# Point mutations in a minibinder against a Gadus TNFR-Cys domain protein

The starting design is a three-helix, 65-residue minibinder that sits mainly against loops of its target, a TNFR-Cys domain-containing protein from Gadus. All structures and binding changes described here are computed, and none is confirmed by measurement.

Target sequence: KFSYRQTHTPIPIYLLGQHWALIYIHIHIPAPTTTGESCRPMEYDVSGICCPMCDKGSVVKRNCTNDSSTSCTPCERGTYMDMASGLSRCYSCRTCKAEQGLVAEPECTREQDSACTVLDGFYCQEPNQESGCTLAQKHTQCNASQMTKLPGTRGTDTVCEDCKTGYYSTPGLNCTEGKR

Starting binder sequence: MSEEMREIFEQLAELLVHALKNGGDGSSERVKELAKHYNKQAEKHGMDPDAEEIFKEVLEKALKQ

Modelled complex:
Amino acid sequence: KFSYRQTHTPIPIYLLGQHWALIYIHIHIPAPTTTGESCRPMEYDVSGICCPMCDKGSVVKRNCTNDSSTSCTPCERGTYMDMASGLSRCYSCRTCKAEQGLVAEPECTREQDSACTVLDGFYCQEPNQESGCTLAQKHTQCNASQMTKLPGTRGTDTVCEDCKTGYYSTPGLNCTEGKR
Amino acid sequence: MSEEMREIFEQLAELLVHALKNGGDGSSERVKELAKHYNKQAEKHGMDPDAEEIFKEVLEKALKQ
Repeated sequence: KFSYRQTHTPIPIYLLGQHWALIYIHIHIPAPTTTGESCRPMEYDVSGICCPMCDKGSVVKRNCTNDSSTSCTPCERGTYMDMASGLSRCYSCRTCKAEQGLVAEPECTREQDSACTVLDGFYCQEPNQESGCTLAQKHTQCNASQMTKLPGTRGTDTVCEDCKTGYYSTPGLNCTEGKR
Repeated sequence: MSEEMREIFEQLAELLVHALKNGGDGSSERVKELAKHYNKQAEKHGMDPDAEEIFKEVLEKALKQ
């Protein structure tokens, strides 16, 4: 009934992944009668006045007036704003924790949040479309009675396979005959 | 939810509601862009139910106007 991706509106799929209720309200609320003027693109409304937005990497310090334009201030270290907007607060940068096998790539800048990727020797156990990887695990190390059937990748773990009886492997791919 | 995060979501919701009013059917590029940003921040902070409630409150206030 509320299958908004396939039946009623061309709303982007990532919106579908959050709240069907927001899409439902959006689709079924009639267009209200406009009571004020429509702001131009790259302007935002402040009590009936249209103000120029601040650029990426900055936010509103003071709204415009009839006599002065919007005053903007750059985002502080550790924060960002990735769109032109009328917002007065920057978003906090994402932290990628090395102890969890994650490293920031790209790094956060004033204009762009960081995303996390996995360190060498890890694979991503919980991928996320926007943030990259949210949980990484270290690749399994095959033991002396096993060989590597499939090597670990950034997205999958190592697959180990038992050597046949009487064979063993050093940390490597091939089983060889010998005492354990 | 922190007060700072609540203020951010309220401001985003106000921008989104304003775009919905001006875009008519809600398919405008501005509405899609703002919805993408709203969802991204809600997912990043794990506050999807709170973000939905804030949007509903802002929308309801705007419709009463």

Helix 1 runs along target Leu87, Ser88 and Arg89. Helix 2 covers target Met83 and makes polar contacts with target Tyr80, Ser92 and Asp113, while helix 3 reaches target Ile29. Each variant carries one mutation and is compared with the best design so far.

## 1. Glutamine 11 to arginine

The binder bearing glutamine 11 to arginine is predicted to underperform the starting design. Gln11, in helix 1, packs against target Leu87 and hydrogen-bonds to both the backbone and side chain of target Ser88. Arginine keeps the packing but bonds to the backbone of target Gly86 instead, and the binder shifts. The new bond apparently cannot replace those to Ser88.

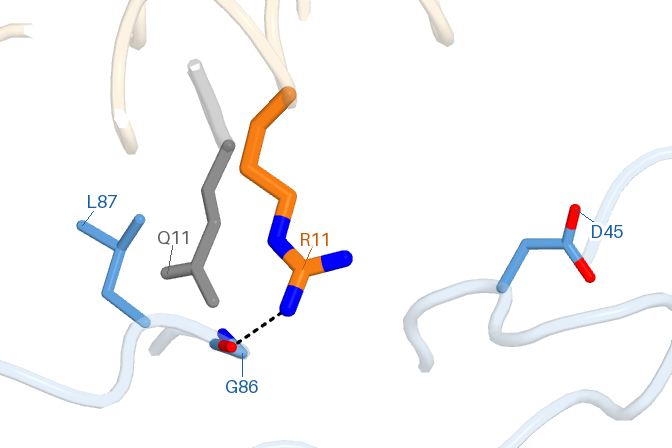
Glutamine 11 to arginine near target Gly86 and Leu87, with the old side chain gray, the new one orange and target residues blue. Only one of the repeated predictions is pictured each time, with dashes for its possible hydrogen bonds; a bond that most other predictions lack is treated as absent in the text.

## 2. Lysine 44 to glutamine

Our model estimates that lysine 44 to glutamine greatly diminishes binding. Lys44, in helix 2, forms a salt bridge with target Asp113 and hydrogen-bonds to target Tyr80 and the Ser92 backbone. The variant has no reliable docked position, probably because the shorter, neutral glutamine cannot sustain this network.

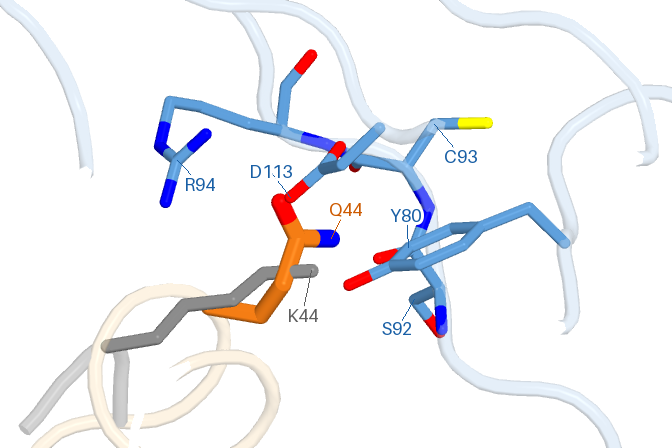
Lysine 44 to glutamine, laid onto the earlier pose beside target Tyr80, Ser92 and Asp113.

## 3. Glutamate 4 to arginine

Predicted binding under glutamate 4 to arginine is severely impaired. Glu4, early in helix 1, lies against target Arg89 and pairs with its charge. Reversing the charge likely turns attraction into repulsion, and the binder can no longer be placed with confidence.

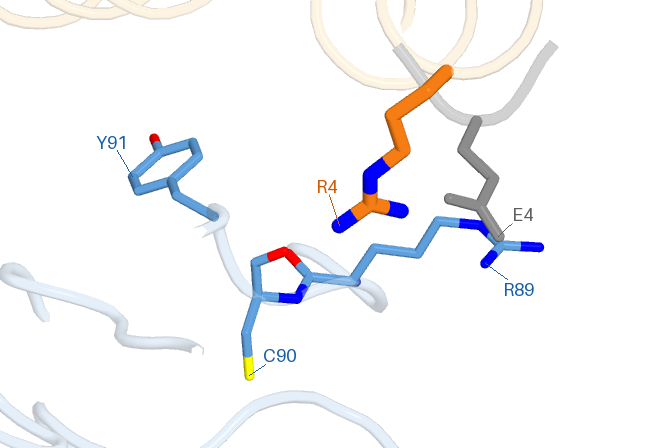
Glutamate 4 to arginine, laid onto the earlier pose beside target Arg89 and Tyr91.

## 4. Leucine 15 to valine

Put simply, leucine 15 to valine is expected to make the binder stick less tightly. Leu15, in helix 1, rests on target Leu87, which valine only grazes. Binder Leu59 also replaces Leu63 against target Ile29. Valine's shorter reach may matter, as may its branching near the backbone, which suits helices poorly.

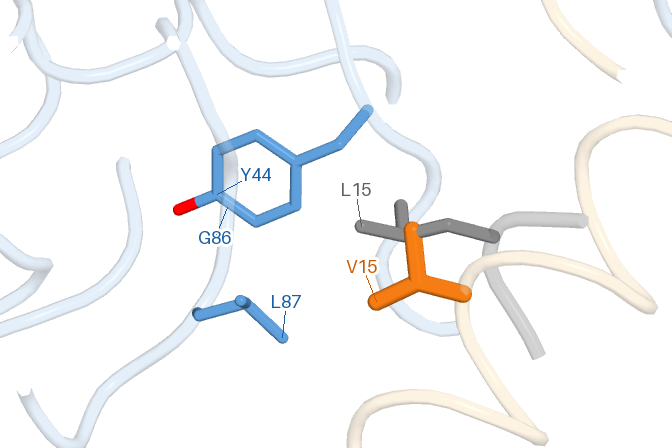
Leucine 15 to valine near target Gly86 and Leu87.

## 5. Histidine 37 to methionine

The binder bearing histidine 37 to methionine falls far behind the starting design in the prediction. His37, in helix 2, packs against target Met83. With methionine, no dependable binding mode emerges. The site may need a flat, polar ring that a flexible, nonpolar chain cannot imitate.

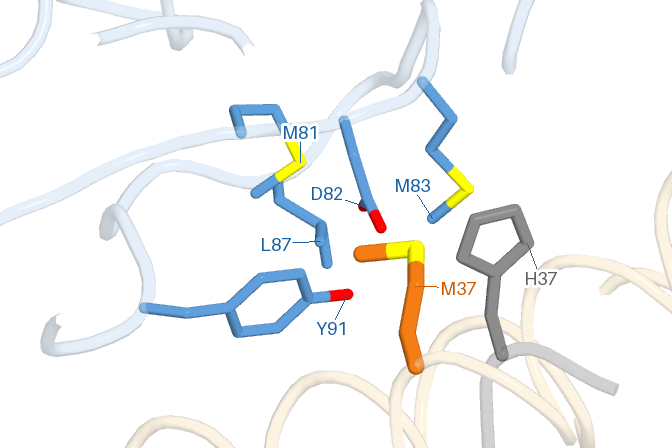
Histidine 37 to methionine, laid onto the earlier pose beside target Asp82, Met83 and Tyr91.

## 6. Isoleucine 8 to methionine

Our model estimates that isoleucine 8 to methionine weakens binding. Ile8, in helix 1, contacts both Arg89 and Tyr91 of the target, whereas methionine retains only Tyr91. The branched side chain seems to fill this space better than a linear one.

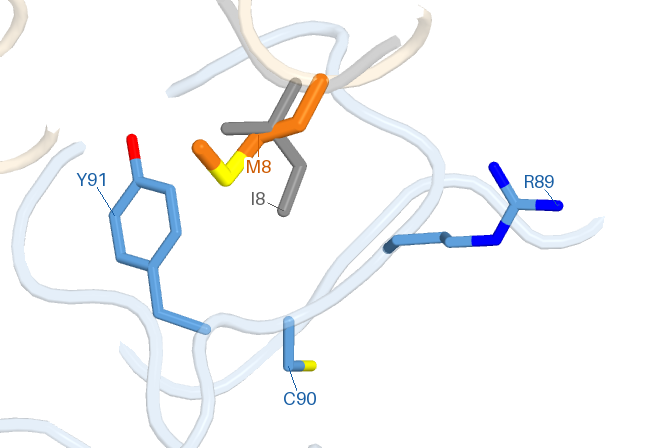
Isoleucine 8 to methionine near target Arg89 and Tyr91.

## 7. Glutamine 11 to histidine

Computed binding under glutamine 11 to histidine is impaired. Histidine stays against target Leu87 but loses the hydrogen bonds to target Ser88. Binder His37 gains packing and a hydrogen bond with target Tyr91, evidently without making up the loss. As with arginine, packing at position 11 appears insufficient by itself.

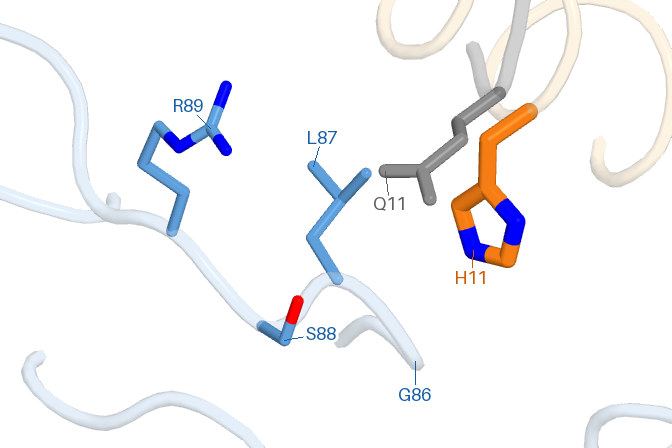
Glutamine 11 to histidine near target Leu87 and Ser88.

## 8. Leucine 34 to valine

Leucine 34 to valine is predicted to loosen the binder's hold. Leu34, in helix 2, lies against target Met83, while valine makes no lasting target contact. It is probably too short to cover the methionine, and new packing between binder Leu59 and target Ile29 does not rescue it.

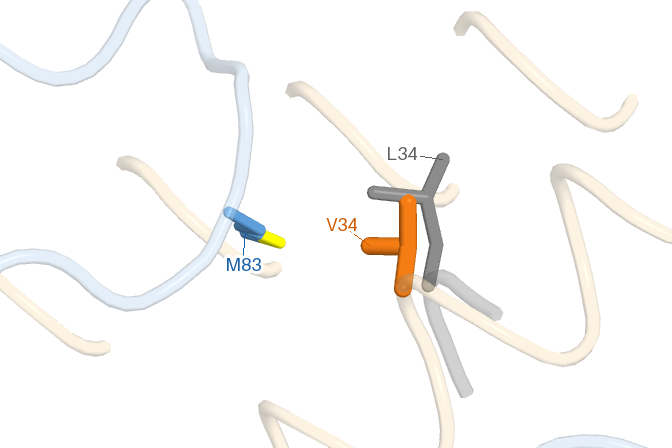
Leucine 34 to valine near target Met83.

## 9. Aspartate 25 to leucine

The binder bearing aspartate 25 to leucine is expected to underperform the starting design. Asp25, at the start of helix 2, has no consistent target contact, whereas leucine packs against target Ile29 and Pro30. The added contacts do not explain the decline. One possibility is that aspartate stabilizes the beginning of its helix.

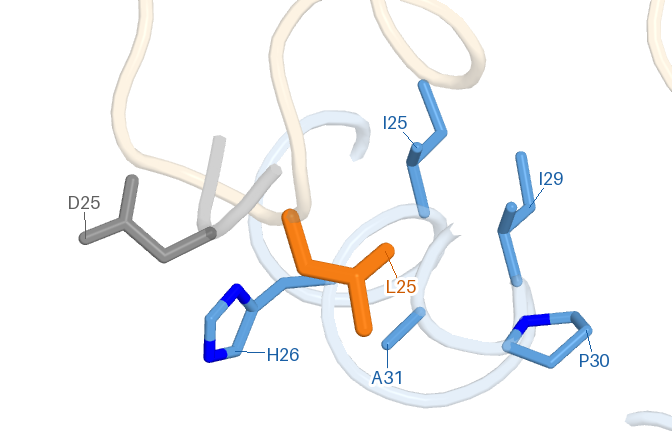
Aspartate 25 to leucine near target Ile29 and Pro30.

## 10. Glutamine 41 to arginine

Our model estimates that glutamine 41 to arginine sharply reduces binding. Gln41, in helix 2, hydrogen-bonds to target Tyr80 and leans on target Tyr91. The variant's placement is uncertain, suggesting that a longer, charged side chain fits poorly beside these rings.

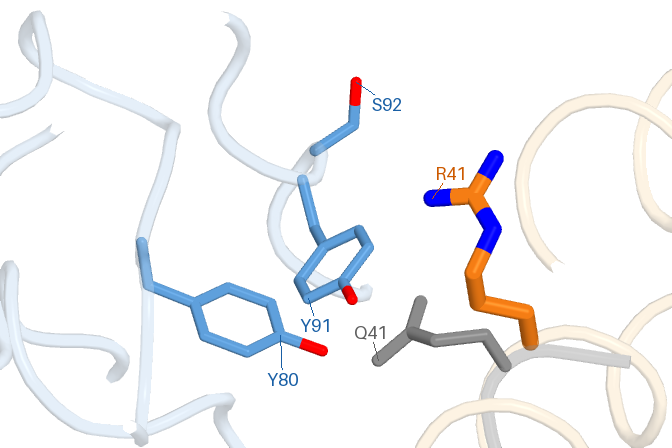
Glutamine 41 to arginine near target Tyr80, Tyr91 and Ser92.

## 11. Leucine 63 to serine

Predicted binding under leucine 63 to serine is improved. Leu63, near the end of helix 3, packs against target Ile29, while serine makes no persistent contact. Losing a contact does not itself explain the gain, though a small polar residue may suit this peripheral position. The mutation is carried forward, making this variant the best design so far.

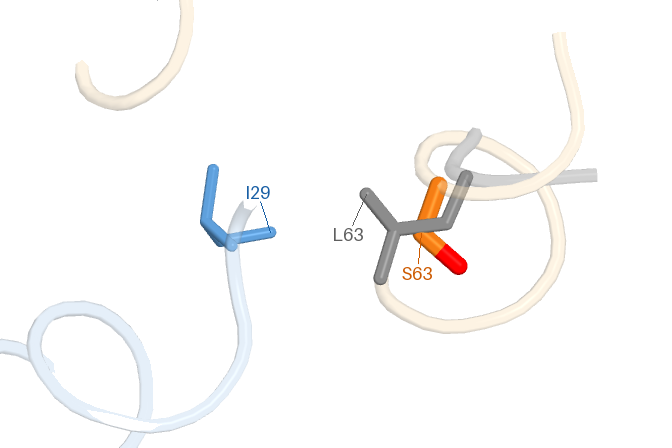
Leucine 63 to serine near target Ile29.

## 12. Leucine 12 to lysine

Put simply, leucine 12 to lysine is expected to make the binder stick far less tightly than the Ser63 design. In that design, Leu12 of helix 1 nestles against target Leu87 and Tyr91. Lysine leaves no trustworthy model of the complex, plausibly because it forces a charge into a hydrophobic patch.

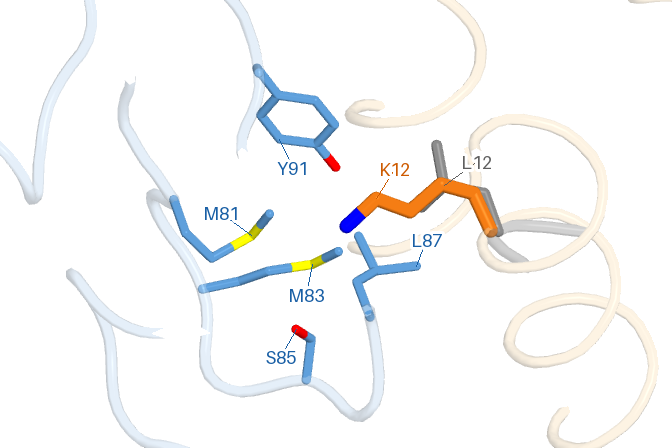
Leucine 12 to lysine, laid onto the earlier pose beside target Met83, Leu87 and Tyr91.

## 13. Glutamine 11 to aspartate

The binder bearing glutamine 11 to aspartate is predicted to perform far worse than the best design so far. Aspartate only brushes target Leu87 and Ser88, losing glutamine's packing and hydrogen bonds. The binder shifts, and its Glu4 no longer packs on target Arg89, although its Ala35 and Asn39 pick up target Leu15 and Leu16, respectively. Every replacement at position 11 loses the Ser88 bonds, and the loss of packing may explain why this one costs most.

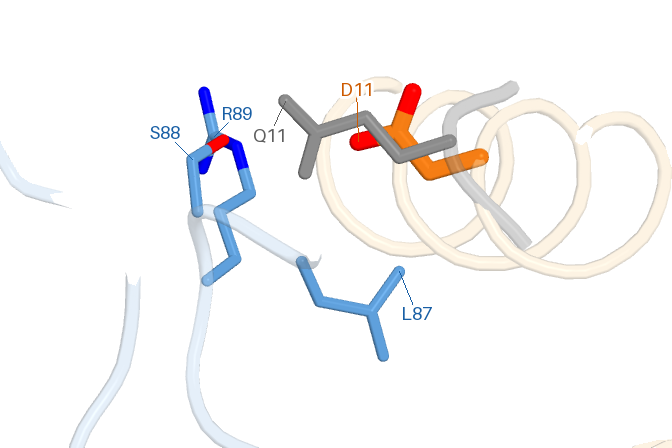
Glutamine 11 to aspartate near target Leu87 and Ser88.

## 14. Tyrosine 38 to glutamine

Our model estimates that tyrosine 38 to glutamine greatly weakens binding. In the best design so far, Tyr38 of helix 2 packs against target Trp20. The variant does not settle into a credible position. Glutamine lacks the broad aromatic surface, which may support both this contact and the binder's own fold.

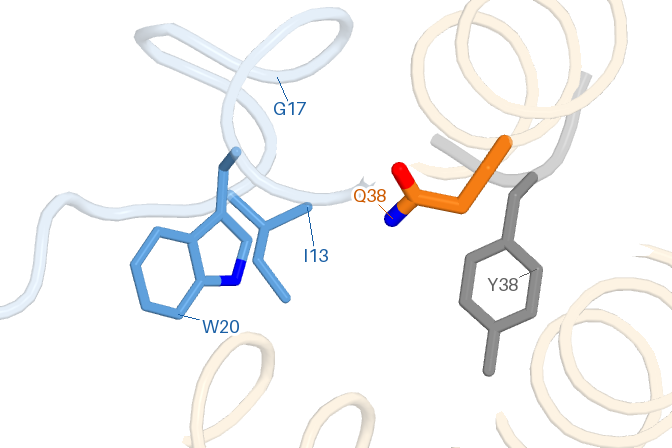
Tyrosine 38 to glutamine, laid onto the earlier pose beside target Gly17 and Trp20.

## 15. Arginine 30 to glutamate

Computed binding under arginine 30 to glutamate is reduced. Arg30, in helix 2, lightly touches target Pro41, Met53 and Ala84, and glutamate holds none of these contacts. The binder shifts, and its His37 loses a hydrogen bond to target Asp82. Arginine's reach or charge may therefore help position the helix.

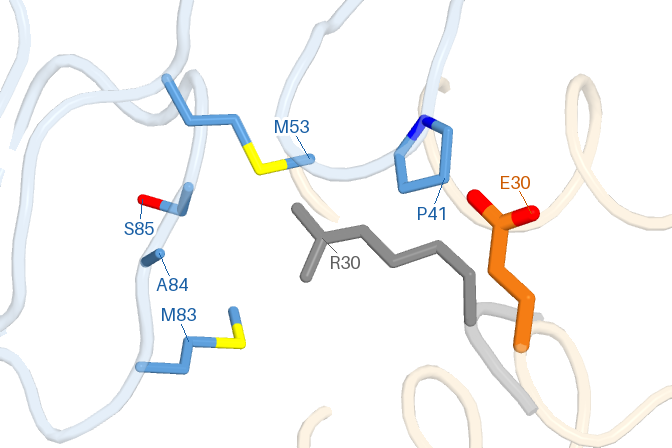
Arginine 30 to glutamate near target Pro41, Met53 and Ala84.

## 16. Leucine 15 to glutamine

Leucine 15 to glutamine is predicted to make the binder stick more tightly, and it is carried forward. Where leucine packs against target Leu87, glutamine only skims that residue and Gly86. The binder shifts so that its Glu33 meets target Met83 and its His37 packs against and hydrogen-bonds to target Tyr91. Binder His37 and Lys40 give up their bonds to target Asp82, and binder Lys56 leaves target Tyr24.

Valine also loosens the Leu87 contact but has the opposite predicted effect, so that loss alone explains neither result. Glutamine's polarity, its compatibility with helices or the altered seating may be responsible.

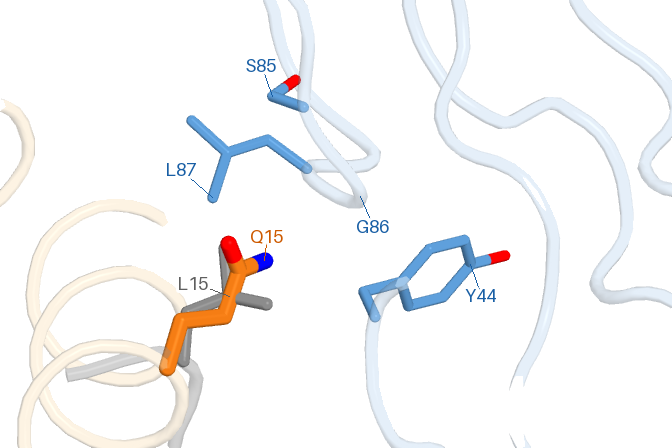
Leucine 15 to glutamine near target Gly86 and Leu87.

## Final design

The best design overall combines leucine 63 to serine with leucine 15 to glutamine. It is predicted to bind far better than the starting design, with a confidently modelled interface.

Final binder sequence: MSEEMREIFEQLAEQLVHALKNGGDGSSERVKELAKHYNKQAEKHGMDPDAEEIFKEVLEKASKQ

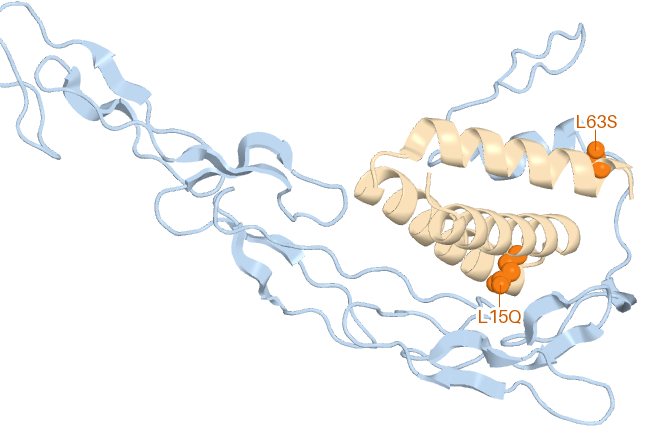
The final complex, with the target pale blue, the binder pale orange and the side chains that differ from the start as orange spheres.

## What the target wants from a binder

On binder helix 1, the predictions favor glutamate at position 4 facing target Arg89, isoleucine at 8 and leucine at 12 against the target's Leu87–Tyr91 surface, and glutamine at 11 bonding to target Ser88.

On helix 2, they favor leucine at 34 and histidine at 37 over target Met83, an aromatic side chain at 38, glutamine at 41 beside target Tyr80 and Tyr91, and lysine at 44 paired with target Asp113. They also favor keeping Asp25 and Arg30 of the binder, and prefer glutamine at 15 and serine at 63 to leucine.

The changes to avoid, according to the predictions, are charge reversal at binder positions 4 and 30, added charge at 11, 12 and 41, loss of charge at 44, and valine at 15 or 34. Extra hydrophobic contact near target Ile29 brings no predicted benefit in these variants, so preserving the central polar network and its neighboring packing appears to matter more than enlarging the interface.